# Side-chain swaps in a minibinder against a Clostridium acetyltransferase domain protein

The target is an acetyltransferase domain protein from Clostridium. Its site is made largely of loops, with some strand and helix, and mixes aromatic and aliphatic side chains with many charged ones.

Target sequence: MRSEIKLLPINAKSQSIFKNLMTLYLHDLSEFADDLKINSEGLFEYDGIEYYFKDENLKPFFIYVNADIAGFVLLNSGRYVPENIDYSVHELFLMKAYRKKGIASIVVEKLFQLYKGNYKVVQLYHNTPAINFWRNFYKKSSINYEEFEEMIDGQKGIFQIFSVI

The starting design, an 88-residue minibinder, meets this site mainly through helix 3, helix 4 and the loop between them.

Starting sequence: SIAELLRKIKDPKELIKELEKQYKEFEKLLGDNEEAKKILKELKEEVEIAKDLLNGKNSKSFARLIGFLSDAAIGKVEKLEKIAEKNS

This is the structural model for those sequences.
């Protein structure tokens, strides 16, 4: 039986769910970023998360697998991307039970069907699983891309620039 | 160019401080220029959002969002430079 995968916009009423999933994501990310800190309640905080509910150019989606929330994806645009870039898949998180099942590829494919244009995405330099996911995705999708390393706020990142037509 | 120098600043606090300085200088120079007005408004907004993000608890972990905002702001400085050269 094949799972149904949906992207649904995260509304303001679901902020607490989104923040809870974000702390799970930031815990995973802390493997590659040693400056992440928990608050007094033991939760990681994503600074600026509230902008995803104030600005249409910051588009948060829940990832559903059937009726269950499996993660989230953040699509950035406008002033939150460079001048010649239309979109960035800024953050993509799946809970561990949903990984290595092709779900992330389907999520990205669904976004690319809806949001055509020039993309710039980044992975932390040591986040090998994320880097490999994107490189394999471009290969399977026949997407030509430019890849480079660049320092961003004291952390080394791997960037890709490409077009979705 | 000013935009090229800005791209070399690695510390986001220093970069955003310098972007704010450049906004103020270009506002003085081009504030009444019709071509520049929208660009100046957008640059100001990008600097203000980036400053808000810098004041967060995990601001270094959000370097990617600040980095993209900063790239967008540098692009606006580059456009303002070209307008200033055209009107010199």
């Amino acid at each position: 039986m094949r799972s149904e995968i949906k992207l649904l916009p995260i509304n303001a009423k679901s902020q607490s769910i989104f923040k809870n999933l974000m702390t799970l994501y930031l815990h995973d990310l802390s493997e590659f970023a040693d400056d992440l800190k928990i608050n007094s309640e033991g939760l990681f905080e994503y600074d600026g998360i509230e902008y995803y509910f104030k600005d249409e150019n910051l588009k948060p989606f829940f990832i559903y697998v059937n009726a269950d929330i499996a993660g989230f994806v953040l699509l950035n645009s406008g002033r939150y991307v460079p001048e010649n870039i239309d979109y960035s898949v800024h953050e993509l998180f799946l809970m561990k039970a949903y990984r290595k099942k092709g779900i992330a590829s389907i999520v990205v494919e669904k976004l690319f069907q809806l949001y055509k244009g020039n993309y710039k995405v980044v992975q932390l330099y040591h986040n090998t699983p994320a880097i490999n996911f994107w490189r394999n995705f471009y290969k399977k999708s026949s997407i030509n891309y430019e890849e480079f390393e660049e320092m961003i706020d004291g952390q080394k990142g791997i960037f890709q620039i490409f077009s979705v037509i | 160019s000013i935009a090229e120098l800005l791209r070399k600043i690695k510390d986001p606090k220093e970069l955003i401080k310098e972007l704010e300085k450049q906004y103020k200088e270009f506002e003085k120079l081009l504030g009444d220029n019709e071509e520049a007005k929208k660009i100046l408004k957008e640059l100001k907004e990008e600097v203000e959002i980036a400053k808000d993000l810098l004041n967060g608890k995990n601001s270094k972990s959000f370097a990617r969002l600040i980095g993209f905002l900063s790239d967008a702001a540098i692009g606006k400085v580059e456009k303002l430079e070209k307008i200033a050269e055209k009107n010199s």

Every structure and effect described here is a computer prediction, and no binding has been measured. Each variant is made from the running best, initially the starting design, and compared with it.

1. Leu65, in binder helix 4, rests against target Tyr80. What does L65I do? Result: The variant is predicted to bind worse. It yields no reliable pose, so contacts cannot explain why a side chain of the same size falls short.

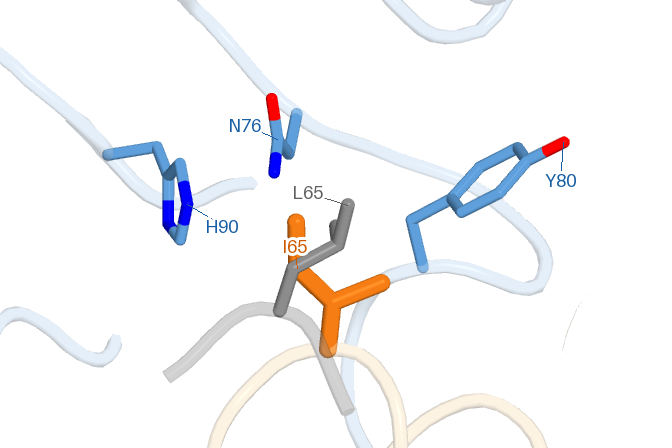
L65I near target Tyr80 and His90, with the old side chain gray, the new one orange and target residues blue. The close-ups each come from a single predicted structure, whose polar contacts are dashed; the description keeps to bonds found in a majority of the models.

2. Arg64, in binder helix 4, forms a salt bridge with target Glu91 and lies against His90 and Val122, hydrogen bonding to their backbones. How does R64L fare? Result: The swap is predicted to be harmless, but is not kept. Leucine touches target Val122 and Phe159, and this nonpolar contact may offset the lost polar bonds.

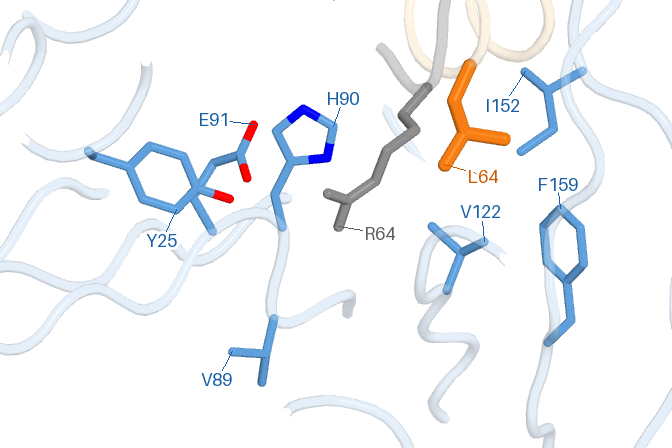
R64L with target His90, Glu91, Val122 and Phe159.

3. Binder Lys57, in the loop, bonds through its backbone to target Asp47, while binder Asp71, in helix 4, grazes target Pro82. What follows from K57H with D71V? Result: Expected affinity is about the same, and neither swap is kept. His57 touches and hydrogen bonds to Asp47, perhaps replacing the old link, while Val71 finds no lasting partner.

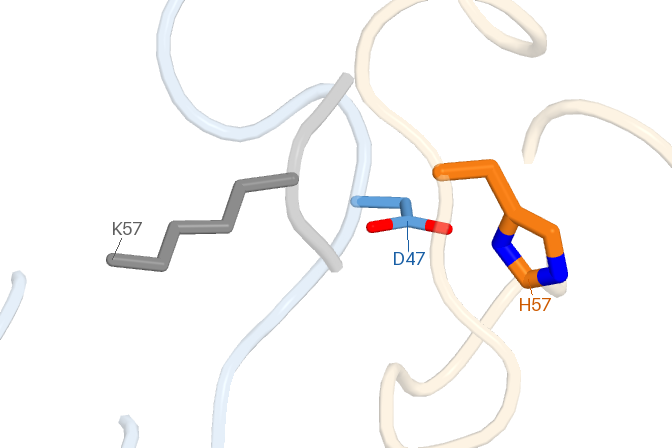
K57H beside target Asp47, with the old binder laid onto the new pose.

4. In helix 4, binder Ala63 touches target Asp153, and binder Arg64 pairs with target Glu91. How do A63E and R64K perform together? Result: They are strongly disfavored by the calculation, and no dependable pose emerges. Glutamate may repel Asp153, or lysine may miss arginine's hydrogen bonds, but the effects cannot be separated.

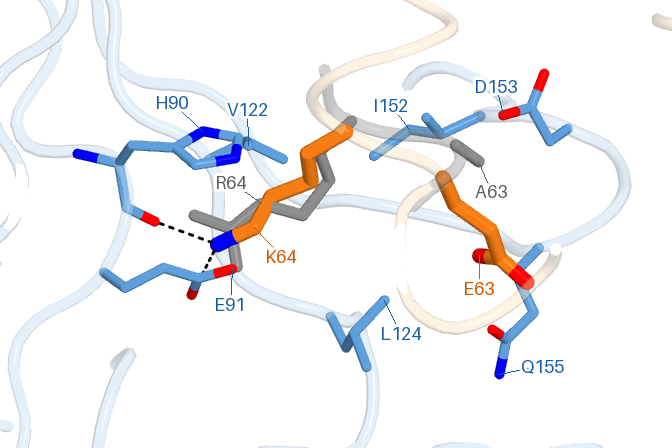
A63E and R64K near target Glu91, Val122 and Asp153.

5. Binder Arg64 engages target His90, Glu91 and Val122, and binder Leu65 meets target Tyr80. What happens with R64A and L65Q? Result: The pair is expected to reduce affinity. The binder's placement is uncertain, though a shorter side chain and a more polar one could both cost nonpolar contact.

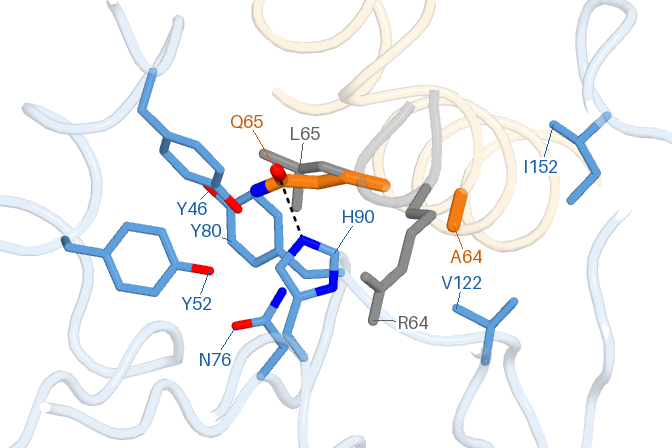
R64A and L65Q near target Tyr80, His90 and Val122.

6. Phe62, in binder helix 4, lies against target Tyr46 and Asp47. What is the effect of F62T? Result: This variant is predicted to bind far better and becomes the running best. Threonine keeps the same partners. Binder Lys60 gains a salt bridge to target Asp153 and a hydrogen bond to its backbone, and binder Ser61 bonds to the backbone of target Asp47. Although some other contacts go, the smaller side chain may let the helix seat more favorably.

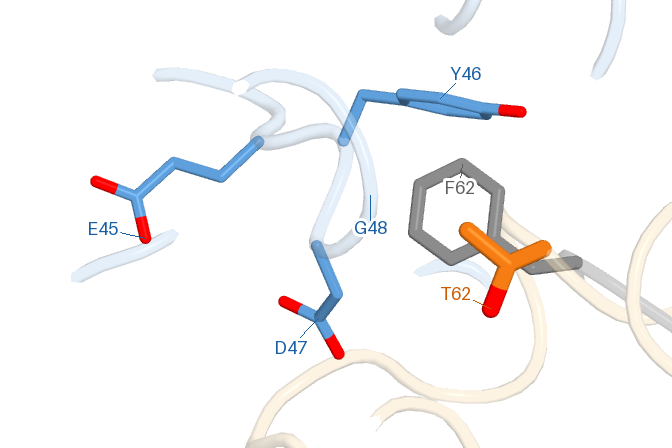
F62T beside target Tyr46 and Asp47.

7. Binder Arg64 now bonds to target Tyr25, Glu91 and the His90 backbone, and touches Val122 and Ile152. How does R64L fare in this setting? Result: The swap is predicted to weaken binding. Leucine meets target His90, Val122, Ile152 and Phe159, but arginine's polar bonds seem to be worth more here than in variant 2.

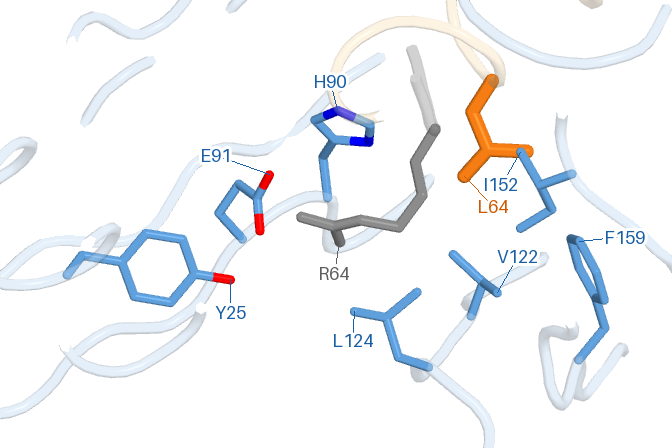
R64L with target Tyr25, His90, Glu91 and Ile152.

8. In binder helix 4, Ser61 touches target Leu26 and Tyr46 and bonds to the Asp47 backbone. Binder Phe68 contacts target Pro82, Lys120, Val122 and Phe159. What do S61K and F68V do? Result: Together they are predicted to be very harmful. No trustworthy pose is available, so crowding by lysine and loss of the ring's contact surface are only possible causes.

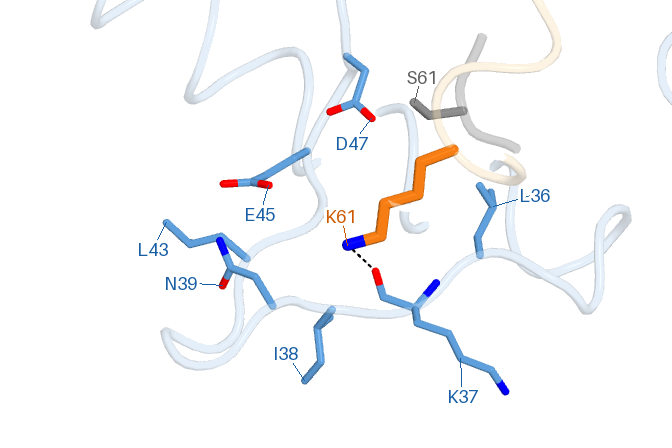
S61K near target Leu36, Glu45 and Asp47.

9. In the binder loop, Gly56 brushes target Asp47, while binder Asn58 hydrogen bonds to that residue and to the backbones of target Lys37 and Glu45. What comes of G56Y with N58E? Result: Much worse binding is predicted, with no settled pose. The loop may need glycine's flexibility or asparagine's amide, which donates hydrogen bonds as glutamate cannot.

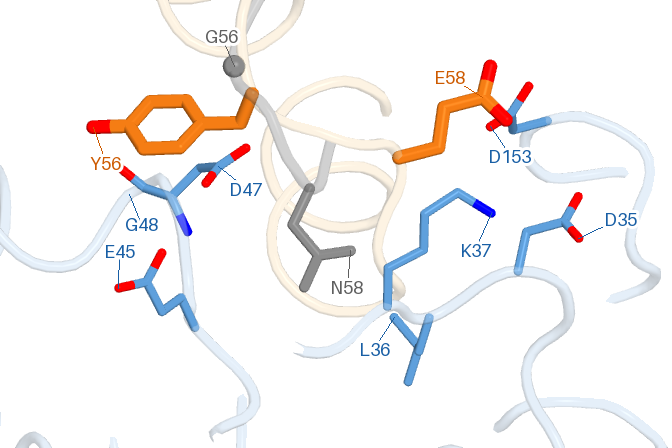
G56Y and N58E near target Lys37, Glu45 and Asp47, with the variant laid onto the earlier pose.

10. Binder Leu65 touches target Tyr80 and His90, and binder Lys79, further along helix 4, forms a salt bridge with target Glu83. How do L65F and K79G compare? Result: The calculation strongly disfavors them. Phe65 keeps target Tyr80 but trades His90 for Tyr46, Gly48, Tyr51 and Leu58. Gly79 has no steady partner, and binder Lys60 loses its bonds to target Asp153. The ring may shift the helix, or glycine may loosen it.

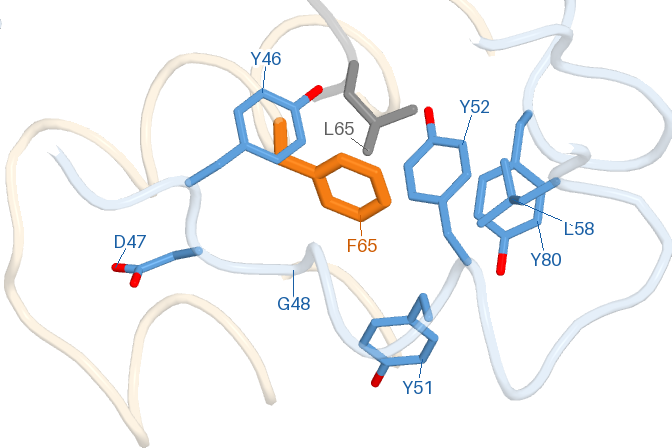
L65F among target Tyr46, Tyr51, Leu58 and Tyr80.

11. Binder Phe68 sits against target Pro82, Lys120, Val122 and Phe159. What does adding a hydroxyl through F68Y do? Result: It is expected to reduce affinity. The ring now lies on target Tyr80, Val81 and Pro82, and binder Lys60 loses its bonds to target Asp153. The hydroxyl may fit poorly in the ring's former, largely nonpolar location.

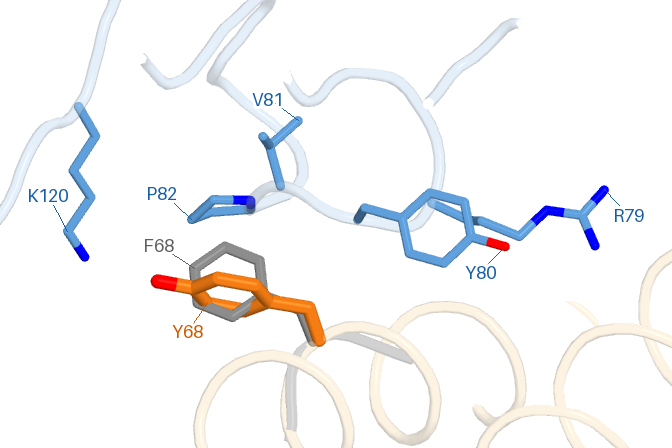
F68Y near target Tyr80, Val81 and Pro82, with the old binder laid onto the new pose.

12. Binder Ala63 only skims target Ile152 and Asp153, while binder Leu65 rests on target Tyr80 and His90. What about A63L with L65A? Result: This pair is predicted to weaken binding greatly. Leu63 adds little contact, and Ala65 loses Tyr80 and scarcely reaches His90. A gap at position 65 is a plausible cause, though neither swap is tested alone.

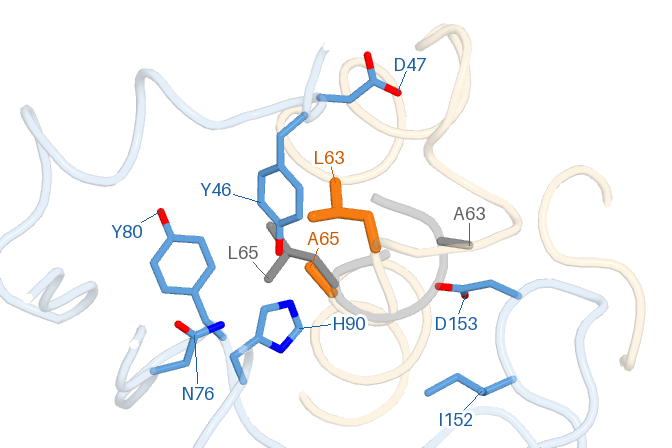
A63L and L65A with target Tyr80, His90 and Asp153.

13. Binder Lys60, early in helix 4, touches target Asp35 and bonds to Asp153. Binder Arg64 bonds to target Tyr25, His90 and Glu91. How do K60R and R64M fare? Result: A large drop in affinity is expected. Arg60 moves to target Leu124, and Met64 lies against target His90, Val122 and Ile152. The loss of salt bridges at these positions probably contributes.

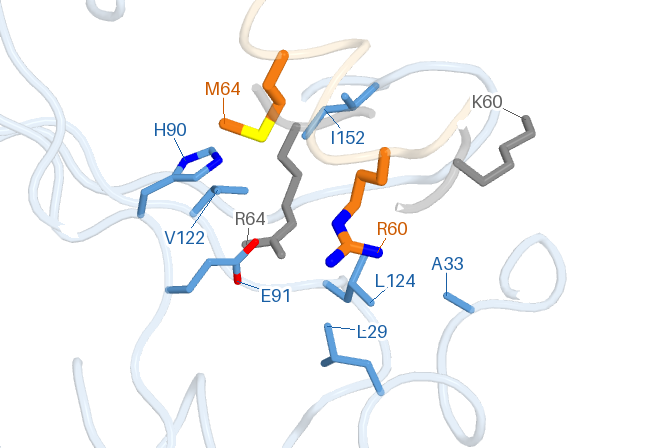
K60R and R64M with target His90, Glu91, Val122 and Leu124.

14. Binder Ser61 sits by target Leu26 and Tyr46 and bonds to the Asp47 backbone. What does S61K do alone? Result: The swap is predicted to be very harmful. Lysine reaches target Leu29 and Leu36 and forms a salt bridge with Glu91, but other contacts disappear, including that of binder Leu53 with target Tyr51. Accommodating the longer side chain may displace the binder.

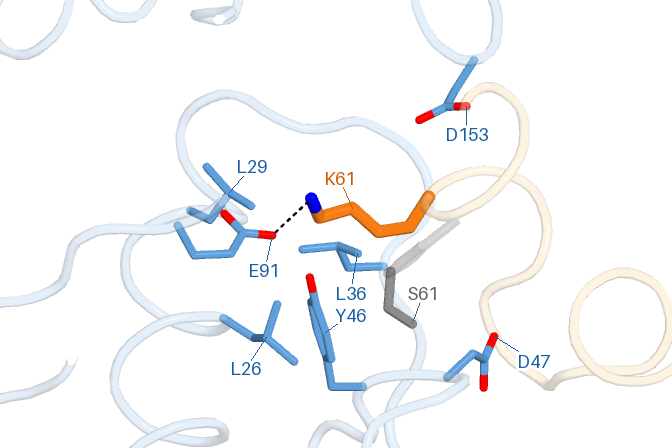
S61K among target Leu29, Leu36, Asp47 and Glu91.

15. Glu46, in binder helix 3, touches target Arg79, and binder Asn58 ties the loop to target Lys37, Glu45 and Asp47. What follows from E46H with N58S? Result: The variant is disfavored by the calculation. His46 adds a bond to the Arg79 backbone, but Ser58 bonds only to Asp47, and binder Lys57 and Ser59 lose their backbone bonds to that residue. A looser loop may be responsible.

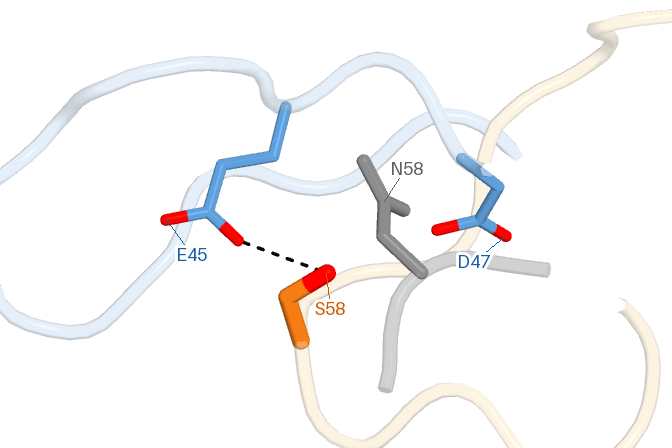
N58S near target Glu45 and Asp47, with the old binder laid onto the new pose.

16. Binder Ser61 contacts target Leu26, Tyr46 and Asp47, while binder Ala72, in helix 4, lightly touches the target loop from Arg79 to Glu83. What do S61K and A72H do together? Result: They are expected to enhance affinity, and both enter the running best. Lys61 finds the same partners as in variant 14. His72 hydrogen bonds to the backbones of target Gly78 and Val81 and leans on Arg79 and Glu83. Only A72H separates the two variants, so its hold on this loop probably makes the difference.

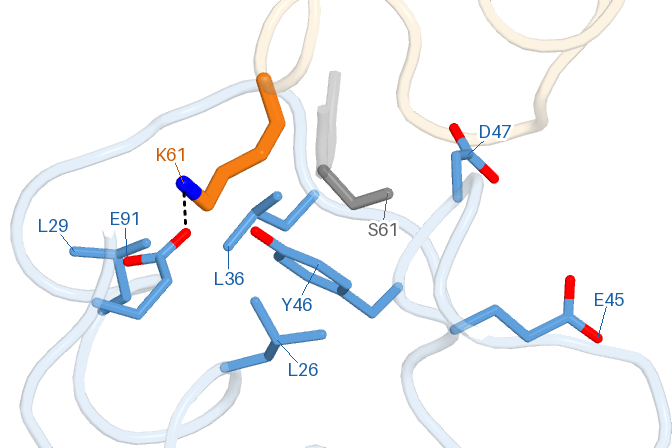
S61K with target Leu29, Leu36 and Glu91.

17. Ser59, in the binder loop, grazes target Asp47, and binder Phe68 now lies on target Tyr80, Val81 and Pro82. How do S59P and F68Y fare? Result: The pair is predicted to strengthen binding and is kept. Pro59 still hardly meets the target, while Tyr68 retains the ring's contacts and adds a hydrogen bond to target Lys120. Unlike in variant 11, the ring already sits where tyrosine seems to fit. Proline may also stiffen the loop, so neither swap alone can be credited.

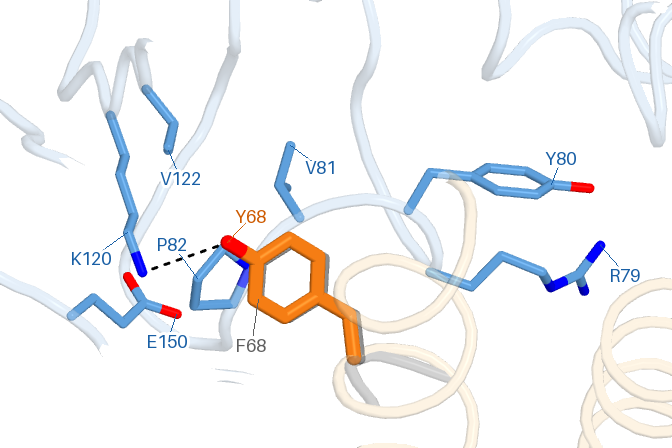
F68Y with target Tyr80, Val81, Pro82 and Lys120.

The best design overall is variant 17, which carries S59P, S61K, F62T, F68Y and A72H and is predicted to bind far better than the start.

Final sequence: SIAELLRKIKDPKELIKELEKQYKEFEKLLGDNEEAKKILKELKEEVEIAKDLLNGKNPKKTARLIGYLSDHAIGKVEKLEKIAEKNS

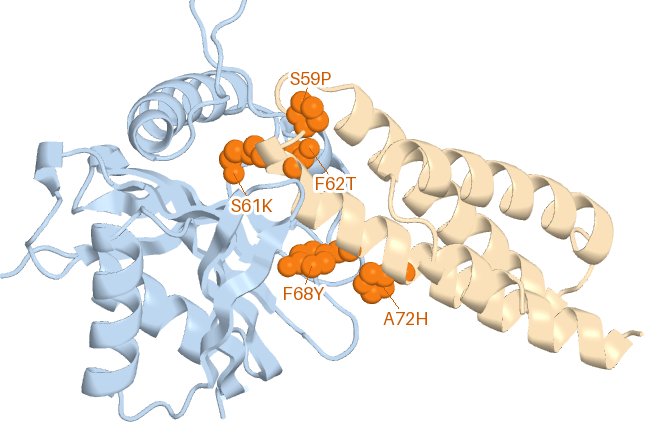
The final complex, with the target pale blue, the binder pale orange and side chains that differ from the start as orange spheres.

The predictions favor an interface carried by binder helix 4. They support leucine at 65 against target Tyr80 and His90, arginine at 64 beside target Val122 and Ile152, and threonine over phenylalanine at 62. Histidine at 72 supplies hydrogen bonds to the target's loop backbone, and lysine at 61, paired with target Glu91, is favored only in its company. Position 68 suits an aromatic ring, with tyrosine favored only alongside binder Pro59, Lys61 and His72.

Around this core, the favored designs keep binder Asn58 bonded to target Glu45 and Asp47, binder Lys60 near target Asp35, and helix 3 against target Tyr51, Arg79 and Tyr80. The calculation disfavors every variant that replaces binder Leu65, Asn58 or Lys60, and no replacement of Arg64 improves predicted binding, although much of this evidence comes from paired swaps. It also argues against adding a contact that costs established ones, as Lys61 does on its own.